Interviewer: The target is a CARD domain-containing protein from Siluroidei, possibly just one domain of it.

Target sequence: METVRKNKVFLIDTLSADASIVLQHVQNDNIITRRDYNNLNQPNHTHEQIIIKLLDNVTNKGNDACHKFLQMLEKEELQEIFPQLKELFTPDHTSAERESRPAMAQATNQGKGD

Starting nanobody: QVQLVESGGGLVQAGGSLRLSCGASGTTSVLDIMGWYRQASGKQRELVASIDIDGSTYYADSVKGRFTISRDNAKNTVYLQMNSLKPEDTAVYYCKASEEKEDDVDEYWGQGTQVTVSS

Designer: Every structure and outcome here is computed, and no binding has been measured.

Interviewer: The first mutation is E102G, numbering straight along each chain. What does the binder's E102 touch?

Designer: It sits in CDR3 with no lasting target contact. The variant ranks higher and becomes the reference. Glycine only grazes the target's R35, so the benefit may come from loop flexibility.

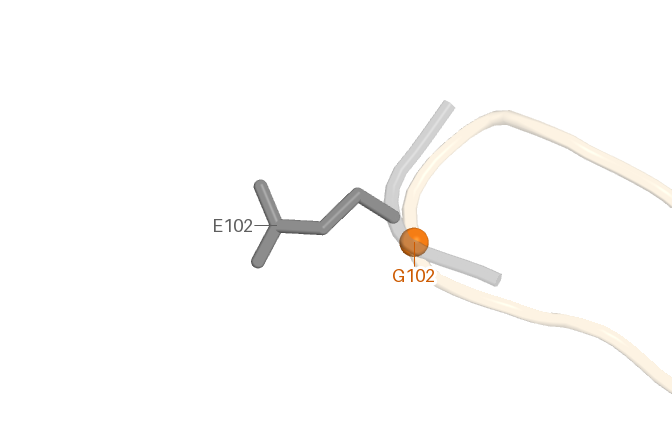
E102G, with the old side chain gray and the new orange; target residues, blue in close-ups, are too distant to appear. Dashes in these pictures mark polar contacts in a single prediction; the discussion ignores those that don't recur across predictions.

Interviewer: What about D52W, Y58S, E100Q and D103Y together?

Designer: In CDR2, D52 forms a salt bridge with the target's R34, while Y58 lies against its I21 and Q24 and hydrogen-bonds to H25. In CDR3, E100 contacts the target's T33 and R34, and D103 pairs with R35. The predicted effect is strongly negative, with no reliable pose. Removing three acids near two arginines is a plausible cause, as is losing the ring.

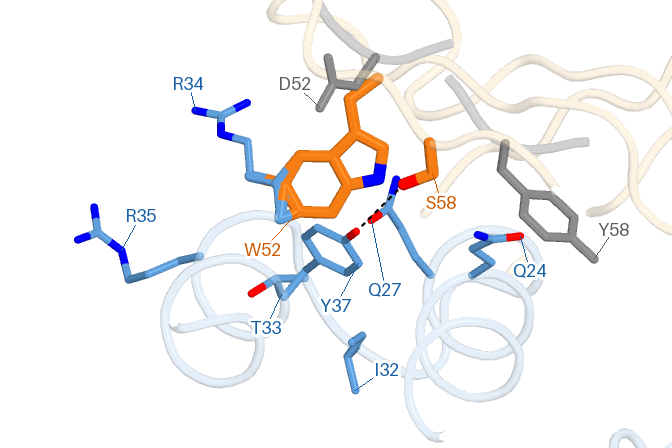
D52W and Y58S, with target residues including Q24 and R34.

Interviewer: And E100Q with V105L?

Designer: E100 also hydrogen-bonds to the backbone of R34, and V105 in CDR3 rests on the target's N30 and T33. This scores far below the reference. Leucine keeps valine's partners, but glutamine retains only T33. The lost hold on R34 may matter, though the mutations can't be separated.

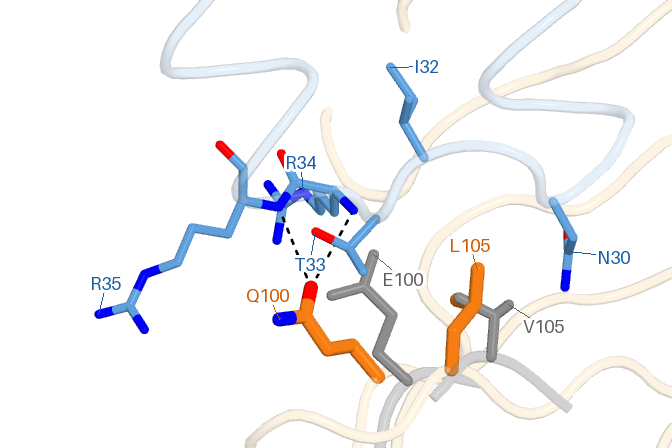
E100Q and V105L near target N30, T33 and R34.

Interviewer: How do K96R and D103G fare?

Designer: K96 in CDR3 hydrogen-bonds to the target's N30 and N28 backbone, and D103 has its salt bridge to R35. The variant ranks much lower, and its placement is uncertain. Arginine's broader tip may not fit where lysine does, and glycine cannot pair with R35.

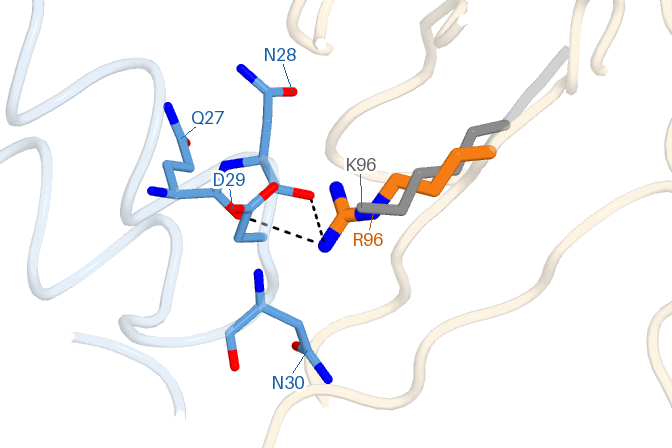
K96R beside target Q27, N28, D29 and N30.

Interviewer: Suppose V105L comes with S98T?

Designer: S98 in CDR3 hydrogen-bonds to the target's N30, which V105 also touches. Predicted affinity is much lower. Both replacements keep their partners, but the pose shifts, bringing binder Q44 against target E76 and binder I53 against R34. Extra bulk around N30 may displace the nanobody.

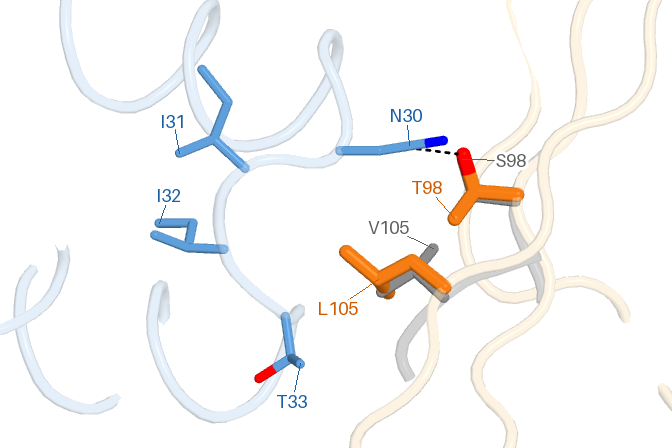
V105L and S98T around target N30 and T33.

Interviewer: What happens with D32K and D54L?

Designer: D32 in CDR1 just brushes the target's R34, and D54 in CDR2 forms a salt bridge with it. The pair is predicted to impair binding severely, and no dependable pose emerges. Replacing two acids with a positive and a nonpolar side chain probably makes this surface unwelcoming to arginine.

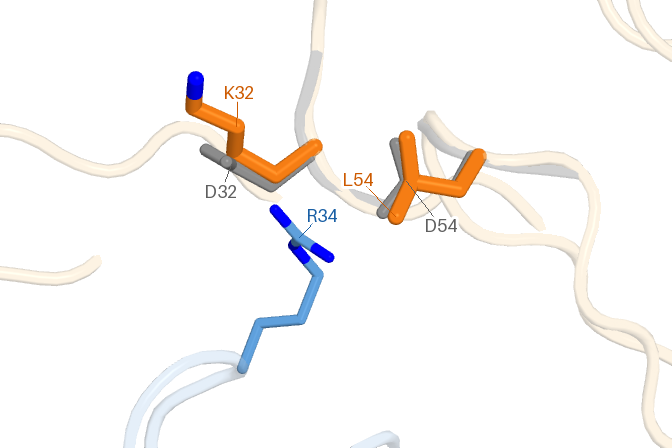
D32K and D54L overlaid on the reference pose, with target R34.

Interviewer: And G102L alone?

Designer: The glycine has only its marginal contact with the target's R35. The variant scores below the reference. Leucine finds no stable partner, so contacts explain little; it may restrict the loop while burying nothing.

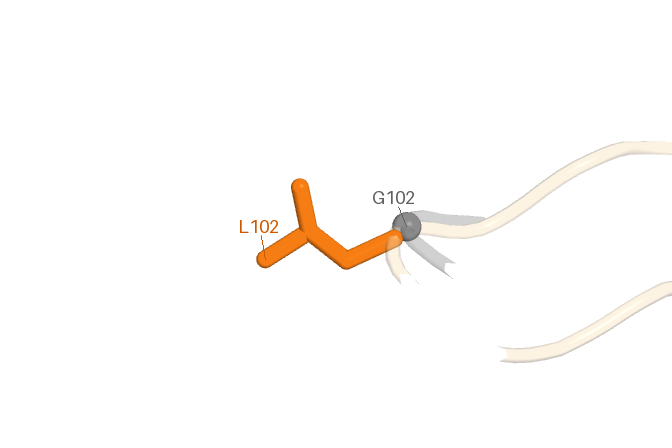
G102L, with no target residue near enough to draw.

Interviewer: What do I53L and S98N do?

Designer: I53 in CDR2 skims the target's R34, and S98 bonds to N30. The predicted effect is heavily negative, without a trustworthy pose. As with threonine, a larger residue at 98 may crowd N30, but I53L could also be responsible.

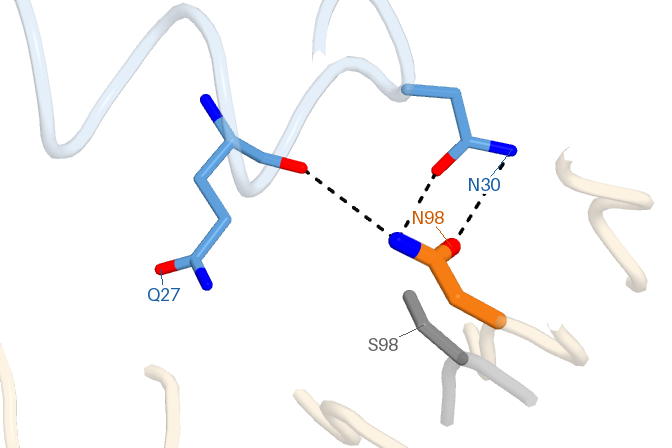
S98N near target Q27 and N30.

Interviewer: How about D54N by itself?

Designer: It removes the charge from the salt bridge to the target's R34 while keeping nearly the same shape. The variant ranks far lower. Asparagine makes no persistent contact, binder D52 loses R34 too, and binder E46 leaves target E77. Binder D32 picks up a salt bridge to R34, apparently without compensating. This points to the charge at 54 as an anchor.

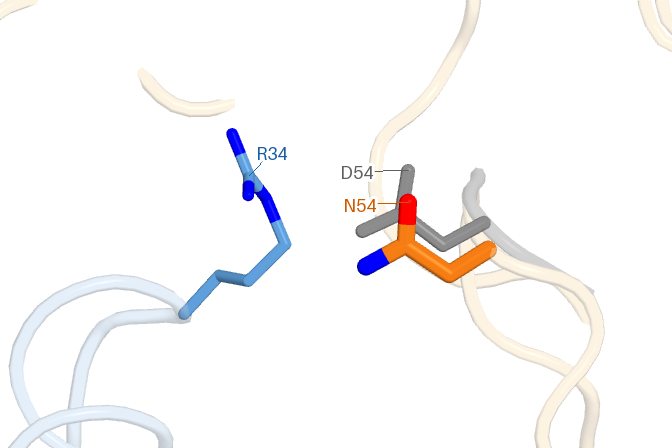
D54N and target R34.

Interviewer: What about I33L with V105I?

Designer: I33 in CDR1 leans on the target's Q27, and V105 on N30 and T33. Predicted affinity is higher, and this becomes the reference. Leucine reaches N28 as well as Q27, and isoleucine keeps valine's partners. Binder Q44 and I53 settle against E76 and R34, although D52 loses its salt bridge. Snugger packing could explain the gain. Isoleucine also preserves valine's branching near the backbone, which leucine at 105 lacks.

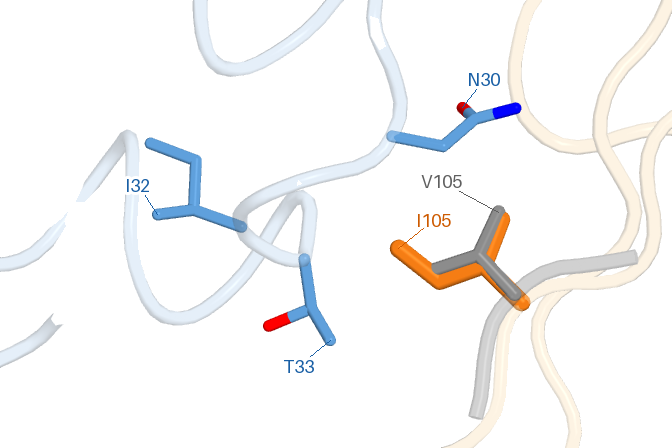
V105I with target N30, I32 and T33, the earlier binder overlaid on the variant's pose.

Interviewer: Now take L33R, D52N, G102E and I105V.

Designer: L33 covers the target's Q27 and N28, D52 rests against R34, G102 grazes T33, and I105 touches N30 and T33. The combination ranks lower. Arginine adds hydrogen bonds to N30 and the Q27 backbone, and asparagine stays on R34. However, valine misses T33, glutamate has no firm contact, and binder I53 leaves R34. The new bonds may not repay the lost packing.

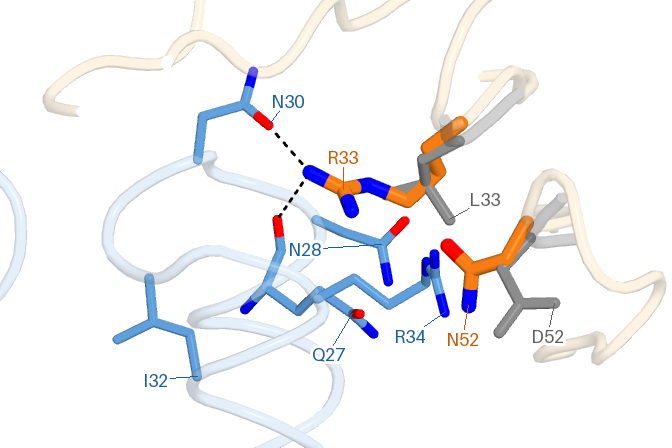
L33R and D52N among target Q27, N28, N30 and R34.

Interviewer: And L33T with E100W?

Designer: L33 lies on the target's Q27 and N28, while E100 holds T33 and R34. This scores well below the reference, with no convincing pose. Threonine may be too short to replace leucine, and tryptophan puts a large neutral ring where an acid meets R34.

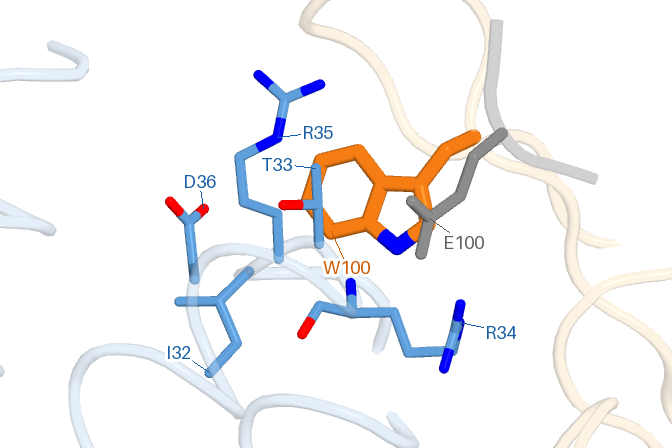
E100W overlaid on the reference pose, near target T33, R34 and R35.

Interviewer: How do S50A and Y58N compare?

Designer: S50 in CDR2 hydrogen-bonds to the target's N28, and Y58 now contacts only Q24. The predicted effect is sharply negative, and the pose is unresolved. Losing either serine's hydroxyl or the aromatic surface could loosen the fit along this target helix.

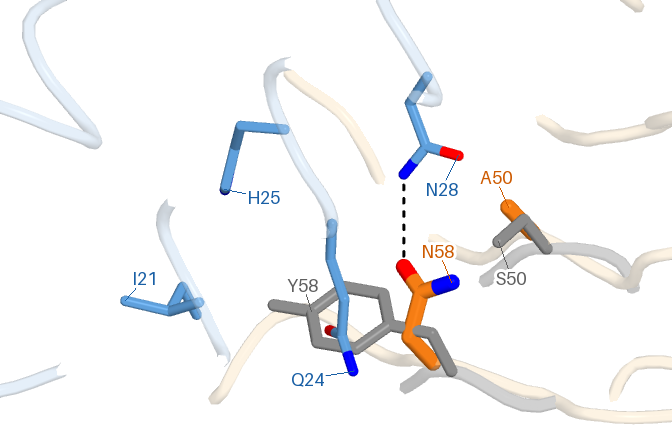
Y58N and S50A facing target I21, Q24, H25 and N28.

Interviewer: What of L33W, I53V, Y58E and D103E?

Designer: On the target, L33 meets Q27 and N28, I53 meets R34, Y58 meets Q24, and D103 hardly reaches T33. The variant ranks far lower and cannot be placed reliably. Crowding at 33 or another loss of the ring at 58 may contribute, but neither is isolated.

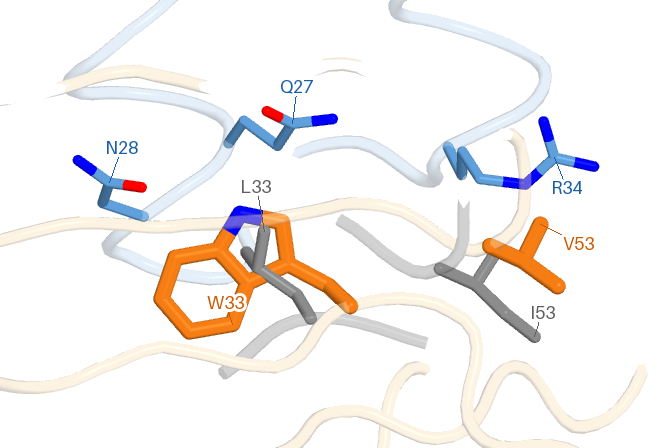
L33W and I53V near target Q27, N28 and R34.

Interviewer: And L31F, Y58F, G102E and E107S?

Designer: L31 in CDR1 has no regular target contact. Y58 touches the target's Q24, G102 brushes T33, and E107 in CDR3 hydrogen-bonds to N30. The set is predicted to improve binding and becomes the reference. F58 contacts both I21 and Q24, and S107 keeps the bond to N30. F31 and E102 make no lasting contact, and binder Q44 stops packing against E76. Better ring packing may help, though no mutation can take sole credit. Evidently tyrosine's hydroxyl and glycine at 102 are both dispensable here.

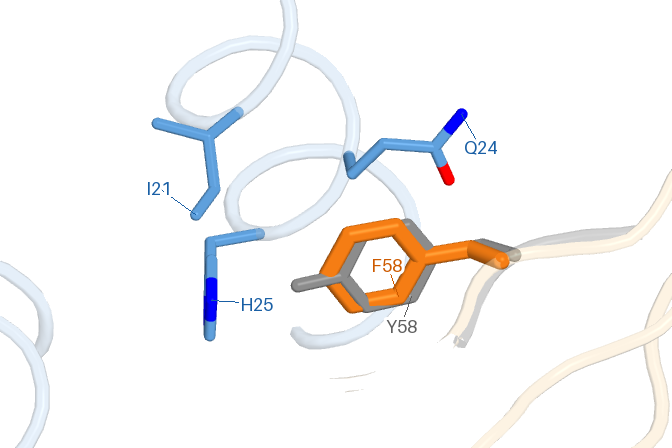
Y58F beside target I21, Q24 and H25.

Interviewer: What follows from I53F and S107L?

Designer: I53 rests on the target's R34, and S107 bonds to N30. Predicted affinity is far lower. Both replacements touch the same partners, and binder D32 gains a salt bridge to R34, but the hydrogen bonds to N30 from 107 and S98 disappear. Nonpolar contact seems a poor substitute around that amide, though the bulk at 53 may also hurt.

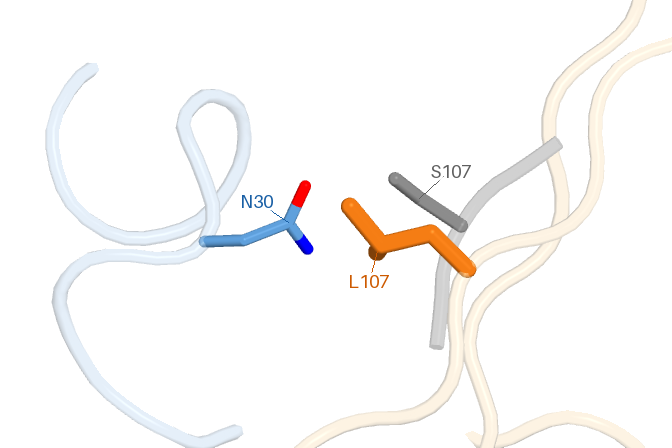
S107L and target N30.

Interviewer: What about L33I and D103S?

Designer: L33 spans the target's Q27 and N28, and D103 only skims T33. The variant ranks about level, so the reference stays. Isoleucine trades N28 for R34, and serine makes no stable contact. Binder I53 leaves R34 while Q44 regains its packing on E76. These small exchanges may cancel.

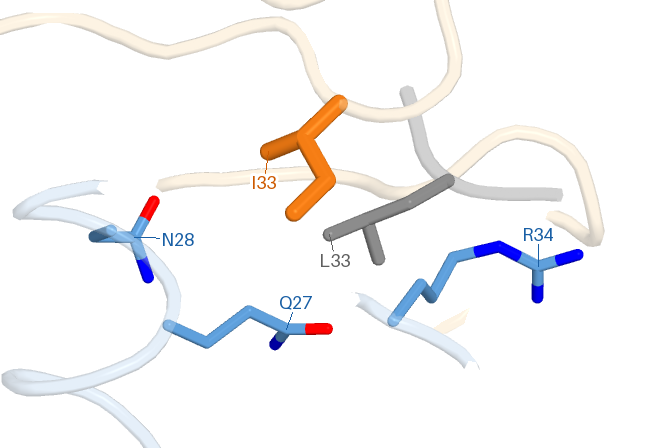
L33I with target Q27, N28 and R34.

Interviewer: And E100Y?

Designer: E100 lies against the target's T33 and R34 and bonds to the R34 backbone. The variant scores far below the reference, with no credible pose. This lone mutation, consistent with the glutamine and tryptophan variants, suggests that glutamate's charge and shape suit the site.

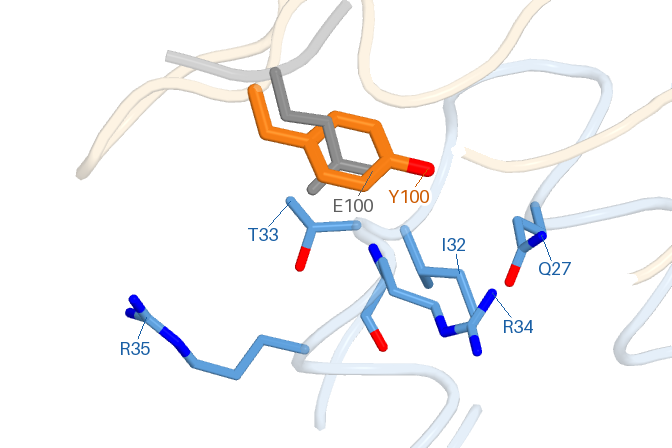
E100Y near target T33, R34 and R35.

Interviewer: Which design is best overall?

Designer: The one carrying L31F, I33L, Y58F, V105I and E107S, with 102 back to glutamate. It ranks far higher than the start and has a confidently predicted interface.

Its sequence is: QVQLVESGGGLVQAGGSLRLSCGASGTTSVFDLMGWYRQASGKQRELVASIDIDGSTFYADSVKGRFTISRDNAKNTVYLQMNSLKPEDTAVYYCKASEEKEDDIDSYWGQGTQVTVSS

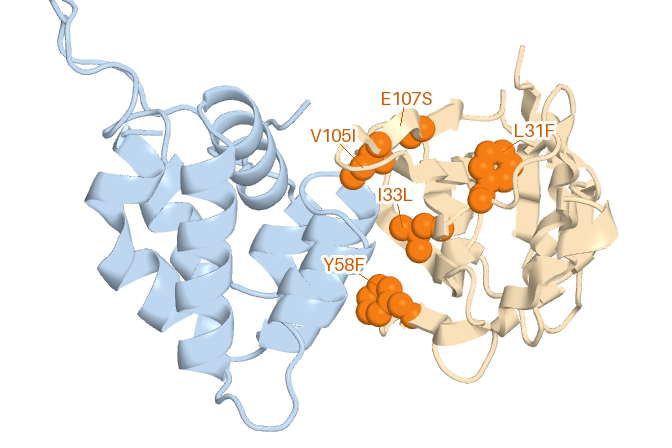
The final complex, target pale blue and binder pale orange, with side chains that differ from the start as orange spheres.

Interviewer: So what does this target want from a binder?

Designer: The predictions favor acids around the target's R34. Binder D54 and E100 have the clearest support, since each is costly to replace on its own, and D52 forms another salt bridge in the final model.

The target's N28 and N30 favor hydrogen-bonding partners: binder S50, K96, S98 and S107, plus framework Y37. Elsewhere in the framework, binder L47 contacts the target's H25, N28 and E77, and Q44 bonds to the backbone of its E76.

For packing, the predictions favor an aromatic ring at binder position 58 against target I21 and Q24, leucine or isoleucine at 33 against Q27, and isoleucine at 105 against N30 and T33. They argue against neutralizing 54 or 100 and, less firmly because those mutations come in groups, against enlarging 96 or 98, placing leucine at 105 or 107, or removing the ring at 58.